The target is SsrA-binding protein from an unclassified member of Candidatus Omnitrophota.

Target sequence: MSQNPIATNRKARFNYFISDTFEAGIVLSGTEVKSIREGRVNLQDAYVRILGGEVYVVGMHISPYSHTENILRIDPIQSRKLLLHSQEIGKLAGLISKKGFTCLALSVYFKRGVVKLEIGVGKGKKQHDKRQVLKEKTHQREMKQALKKRPK

Starting nanobody, numbered sequentially rather than by an antibody scheme: QVQLQESGGGLVQAGGSLRVSCAASGRTSSTLDVAWFRQAPGKEREFLAAMFWSGGTIYGDSVRGRFTISRDYAKNSVDLQLDGLRPEDTAVYYCAAILGNRQEIKLDEFDYWGQGTQVTVSS

Predicted complex (target, then binder):
């Protein structure tokens, strides 16, 4: 039973037909938990990947709780390992292997004092539009690199 | 069709830093999921870090806070910054790649491998 979520991914529900959902735990530091409790988390671009049999949320932004930790190379958008039962990992892997399906982070909330992430498998409503947005983000990154090479 | 070339290995004293690079040819590195591994003699190959084509990063537990993966679009490379090096970090460092059209990747499923670059950390 979901509680009042700390953050939701409205972009995901707008762009995808969500067919299956899972509740996952997240491996977090104590300072990341504090940041989430204060609502300093963004799921807008967060999606799920499986690498080496482990499940990760990619693109989940957790703003730093302490300025000193930020200076020590703590990446606020680093991927975090998700905790699922092994049977759920197998089901998730099978669902995302289907053409046109992906897994997205949908909401984050506390359940009995522990941070949980709702993830959902869905099919894109407008694949063309999604590809165009990704192309634009890639182009913007390439422009920034080219500008770094400009003579003074 | 994709070729990977590691560079930047060498000898460094404990506490030092190195930057290893994985240059791709045949494709832009932004279409690839790229991972770094290392292997010391007599040990199993160890996953270190991955950079997904979409920009997301994953780090292995053993390198928490010491290694940083990044993409250099100008060099068409994925680089691994190795800080706080210790003698136990001595190994051959390999990059590997697969086309960024999969959402699940097993660590033995990477299609393209570099030849490796030696990193040696002396005490």
């Amino acid at each position: 039973m979901s509680q009042n979520p700390i953050a939701t991914n409205r972009k995901a529900r707008f762009n995808y037909f969500i067919s299956d959902t899972f509740e996952a735990g997240i491996v977090l530091s104590g300072t990341e938990v504090k940041s989430i409790r204060e609502g300093r988390v963004n799921l807008q671009d967060a999606y799920v990947r499986i690498l080496g049999g482990e499940v990760y949320v990619v693109g989940m932004h957790i703003s730093p709780y302490s300025h000193t930790e930020n200076i020590l190379r703590i990446d606020p958008i680093q991927s975090r390992k998700l905790l699922l039962h092994s049977q759920e990992i197998g089901k998730l892997a099978g669902l995302i292997s289907k053409k046109g399906f992906t897994c997205l982070a949908l909401s984050v909330y506390f359940k009995r004092g522990v941070v949980k992430l709702e993830i959902g498998v869905g099919k894109g409503k407008k694949q063309h539009d999604k590809r165009q947005v990704l192309k634009e983000k890639t182009h913007q990154r390439e422009m920034k690199q080219a500008l770094k090479k400009r003579p003074k | 069709q994709v070729q990977l070339q590691e560079s930047g290995g060498g000898l460094v004293q404990a506490g030092g830093s190195l930057r290893v690079s994985c240059a791709a040819s045949g494709r832009t590195s932004s279409t690839l999921d790229v991972a770094w591994f290392r292997q010391a003699p007599g040990k199993e190959r160890e996953f270190l870090a991955a950079m997904f084509w979409s920009g997301g990063t994953i780090y292995g537990d053993s390198v928490r806070g010491r290694f940083t993966i990044s993409r250099d679009y100008a060099k068409n490379s994925v680089d691994l910054q190795l800080d706080g090096l210790r003698p136990e970090d001595t190994a051959v460092y390999y990059c590997a790649a697969i086309l960024g059209n999969r959402q699940e990747i097993k660590l033995d499923e990477f299609d393209y491998w570099g030849q490796g670059t030696q990193v040696t950390v002396s005490s």

All structures and effects described here come from computation, and none has been measured experimentally.

The first variant combines D33E in CDR1 with L107S in CDR3, and predicted affinity falls sharply. In the starting binder, D33 forms a salt bridge with target R49, while L107 rests against target L51 and G52. The variant cannot be placed reliably. A longer acid may fit less well and serine offers little nonpolar surface, but the two effects cannot be separated.

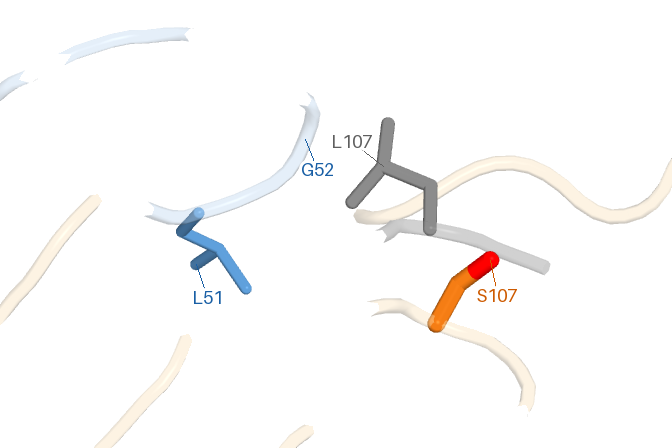
L107S beside target L51 and G52, with the old side chain in gray, the new one in orange and target residues in blue. The close-ups each come from a single predicted structure, whose polar contacts are dashed; only those that persist from model to model count as bonds in the text.

Pairing F52I in CDR2 with L107I also brings a large fall in predicted affinity. Binder F52 originally lies against target R49 and V58, and no dependable binding mode emerges after the edits. Both replacements are hydrophobic, which suggests that shape matters at one or both positions.

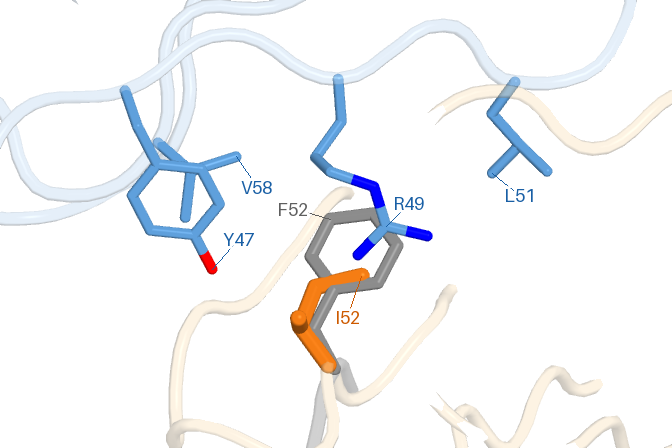
F52I with target Y47, R49, L51 and V58.

With W53D in CDR2 and N101G in CDR3, predicted affinity rises. Neither position holds a stable contact with the target before or after, so the contacts do not explain the gain. This variant becomes the working design.

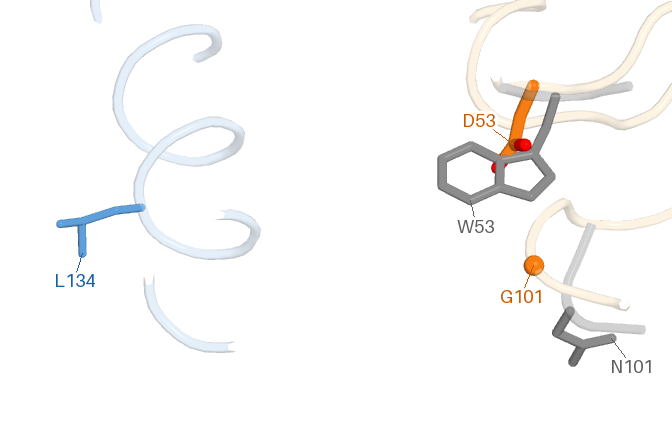
W53D and N101G, shown with target L134.

Adding F52L and the CDR3 edit E104Y makes predicted affinity fall steeply. Leucine still meets target R49, and tyrosine extends the glutamate's contact with target I50 to helix residues A93 and I96. These contacts give no clear reason for the loss, though the missing ring at 52 or the tyrosine hydroxyl could contribute. Neither edit is kept.

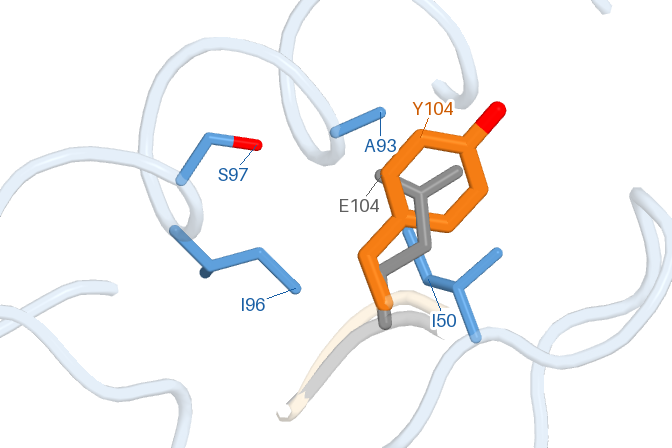
E104Y with target I50, A93, I96 and S97.

D33S together with I58M in CDR2 sends predicted affinity far below that of the working design. Methionine preserves contact with target L51 and Y56 and also reaches S79, but serine gives up the salt bridge to target R49. That arginine also loses a backbone hydrogen bond from binder R102 while gaining contacts with binder Q103. Removing the acid is a plausible cost, although it is not tested alone.

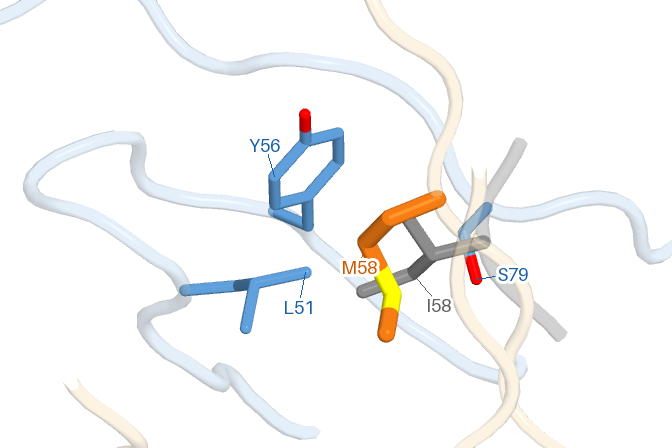
I58M with target L51, Y56 and S79.

The next variant carries S54D in CDR2 and E104F, and its predicted affinity rises. Aspartate keeps the serine's hydrogen bond to target Y47 and takes over the salt bridge to target R49 from binder D33. Phenylalanine spans target I50, A93 and I96, a nonpolar patch that probably suits it better than glutamate. Either edit may drive the gain, and both enter the working design.

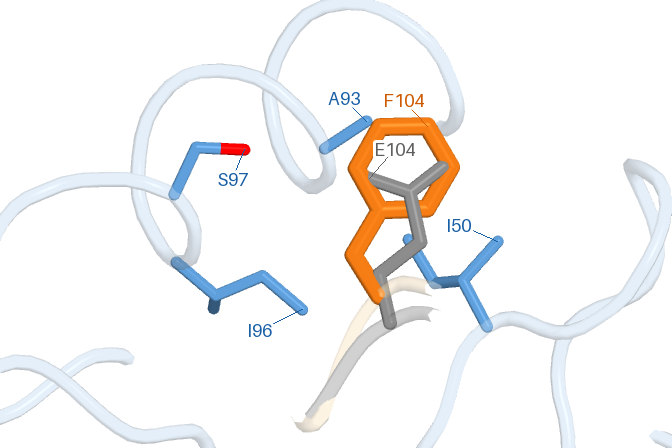
E104F with target I50, A93, I96 and S97.

On its own, R102L in CDR3 causes a large fall in predicted affinity. Binder R102 hydrogen-bonds to target R49 through the backbone, which leucine could do in principle, yet the variant has no reliable placement. The arginine side chain may support the loop indirectly, and it is retained.

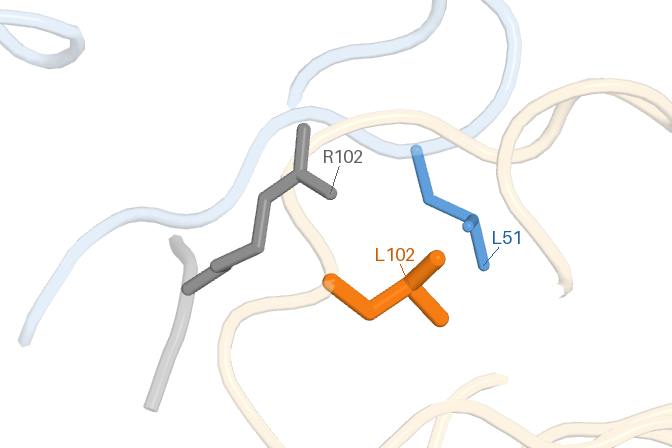
R102L overlaid on the earlier design's pose, with target L51.

When F52D and I58T are introduced together, predicted affinity drops heavily. The original side chains lie against target R49 and against target L51 and Y56, respectively. The new complex is too uncertain to interpret, but smaller, more polar residues would probably cover this strand surface less well.

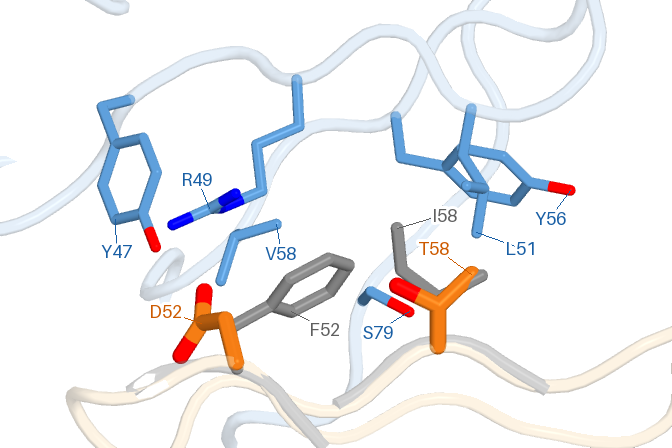
I58T and F52D overlaid on the earlier design's pose, with target Y47, R49, L51, Y56, V58 and S79.

Y59L in CDR2 leaves predicted affinity essentially unchanged. Tyrosine only grazes target Y56 and leucine only grazes target S79, consistent with a peripheral side chain. The working design keeps Y59.

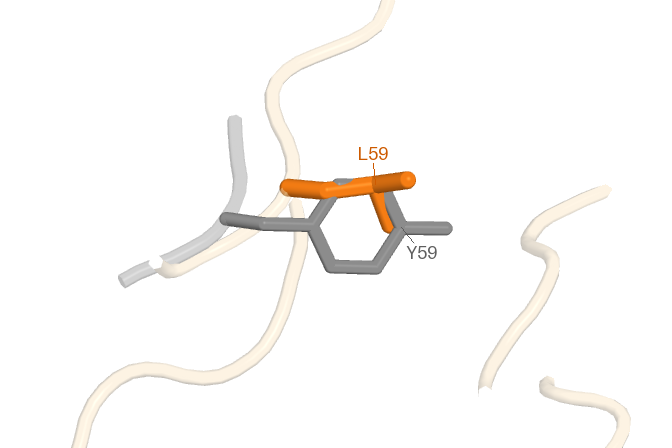
Y59L, with no target residue near enough to be drawn.

Combining I105R and F110L in CDR3 greatly lowers predicted affinity. Binder I105 makes main-chain hydrogen bonds with target I50 and G52 and leans on L51, which binder F110 just brushes. No trustworthy arrangement is found for the variant. A charge beside that target leucine may be unfavorable, though F110L could share responsibility.

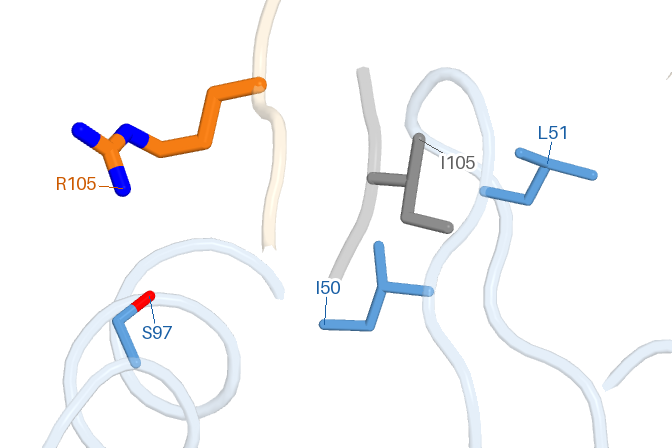
I105R overlaid on the earlier design's pose, with target I50, L51 and S97.

For D54T with the CDR3 edit Q103G, predicted affinity falls. Threonine maintains the hydrogen bond to target Y47, while the salt bridge to target R49 passes back to binder D33. Glycine preserves the main-chain bond to target I50 but loses the glutamine's hydrogen bond and packing with target T102. Since R49 still has a partner, the missing side chain at 103 may be the greater cost.

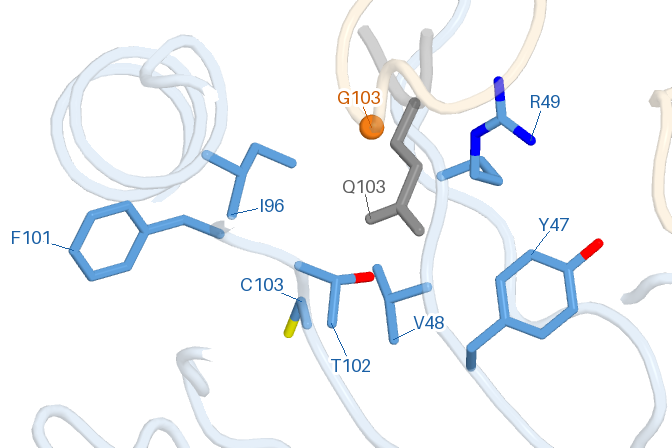
Q103G with target Y47, R49, I96, F101 and T102 among its neighbors.

A variant with F52D and D53Y shows a steep fall in predicted affinity. The binder shifts, and D52 trades the ring's packing for a salt bridge to target R49 and a hydrogen bond to target Y47. Binder D54 loses those same bonds, D33 regains its bridge, and Y53 finds no lasting partner. The new acid thus seems largely to displace existing interactions.

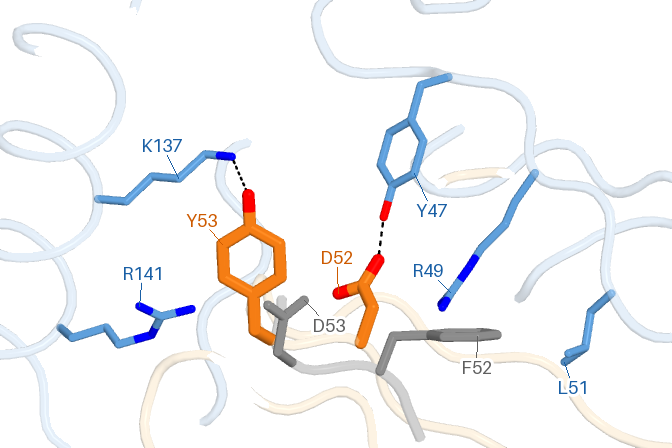
F52D and D53Y with target Y47, R49, L51, K137 and R141.

D33N plus A50P in CDR2 likewise produces a large fall in predicted affinity. Asparagine hydrogen-bonds to target R49, and proline presses on target L51 and Y56, where the original residues made only marginal contact. However, the binder moves: its I58 and L107 leave target L51, and its T57 loses a backbone hydrogen bond to target S79. These losses may outweigh the local gains.

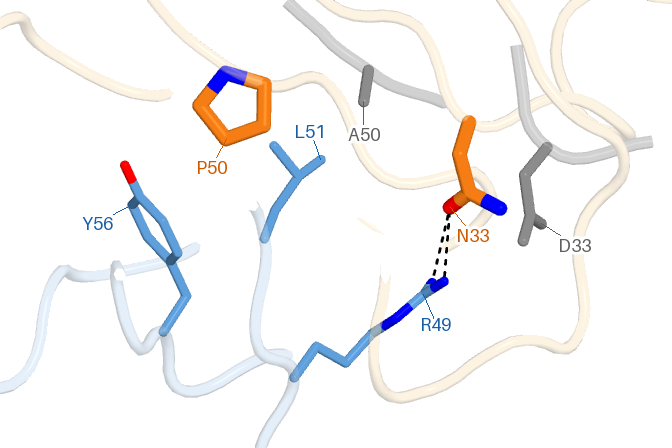
A50P and D33N with target R49, L51 and Y56.

With the single edit Q103L, predicted affinity rises. Leucine gives up the hydrogen bond to target T102 but still sits against it, adds packing with target Y47, R49 and I96, and keeps the main-chain bond to I50. Binder D33 also recovers its salt bridge to target R49. Broader nonpolar contact appears to be worth more here than the polar bond, and L103 joins the working design.

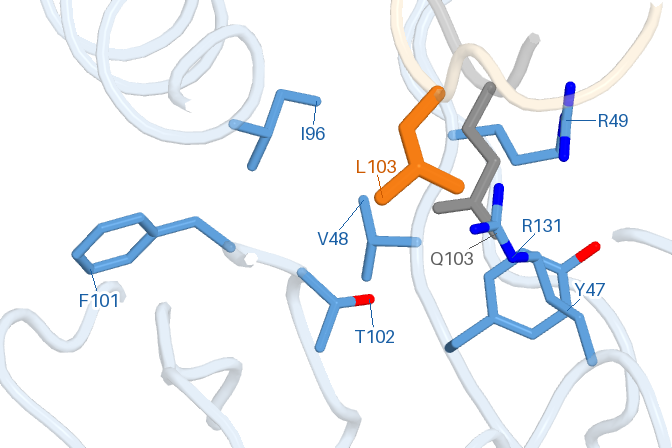
Q103L with target Y47, V48, R49, I96 and T102 among its neighbors.

After I105W and L107Q, predicted affinity falls sharply. Tryptophan still touches target L51, but the main-chain bonds to target I50 and G52 disappear, perhaps because its bulk displaces the loop. Glutamine fails to hold the leucine's contacts with target L51 and G52, and binder I58 slips from target L51 to V58.

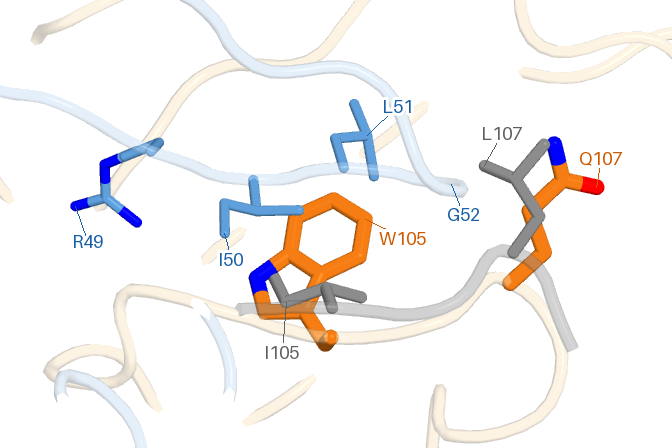
I105W and L107Q with target R49, I50, L51 and G52.

F52G with F104Y lowers predicted affinity. Glycine leaves only a faint contact with target R49, while tyrosine covers target I50, A93 and I96 as phenylalanine does. Lost packing at 52 is a likely contributor, but a cost from the hydroxyl cannot be excluded.

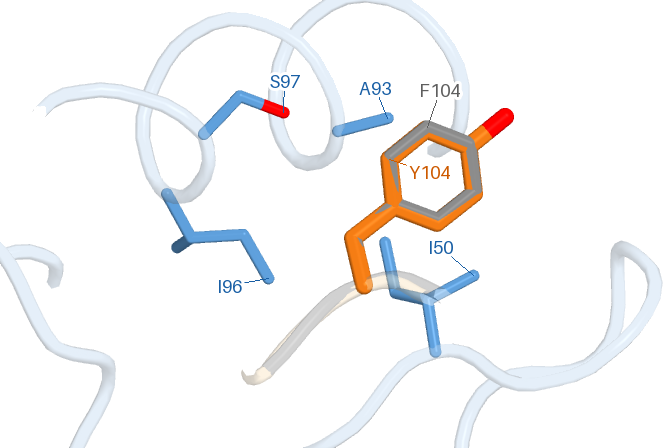
F104Y with target I50, A93, I96 and S97.

The best design overall carries W53D, S54D, N101G, Q103L and E104F, and its predicted affinity is far above that of the starting nanobody.

Final sequence: QVQLQESGGGLVQAGGSLRVSCAASGRTSSTLDVAWFRQAPGKEREFLAAMFDDGGTIYGDSVRGRFTISRDYAKNSVDLQLDGLRPEDTAVYYCAAILGGRLFIKLDEFDYWGQGTQVTVSS

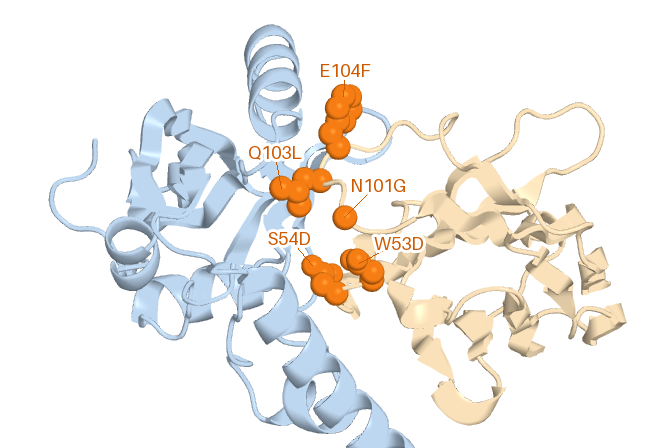
The whole final complex, with the target in pale blue, the binder in pale orange and side chains that differ from the start as orange spheres.

The predictions favor a binder whose CDR3 backbone, at positions 103 and 105, pairs with target I50 and G52, with hydrophobic side chains around those bonds. Leucine at 103, reaching target Y47, R49, I96 and T102, is the only gain traced to a single edit. Paired edits support phenylalanine at 104 against target I50, A93 and I96, and keeping binder I58, I105 and L107 around target L51. Near target R49 and Y47, the favored binder has phenylalanine at 52, aspartates at 33 and 54, and arginine at 102. Binder D53 and G101 are favored as a pair for unclear reasons, while position 59 tolerates leucine.

The predictions disfavor leucine at 102 and, on the weaker evidence of paired edits, replacing F52, removing the side chain at 103, or putting charged, polar or oversized residues around target L51. Added contacts are no assurance of higher predicted affinity, particularly when the binder shifts and gives up existing ones.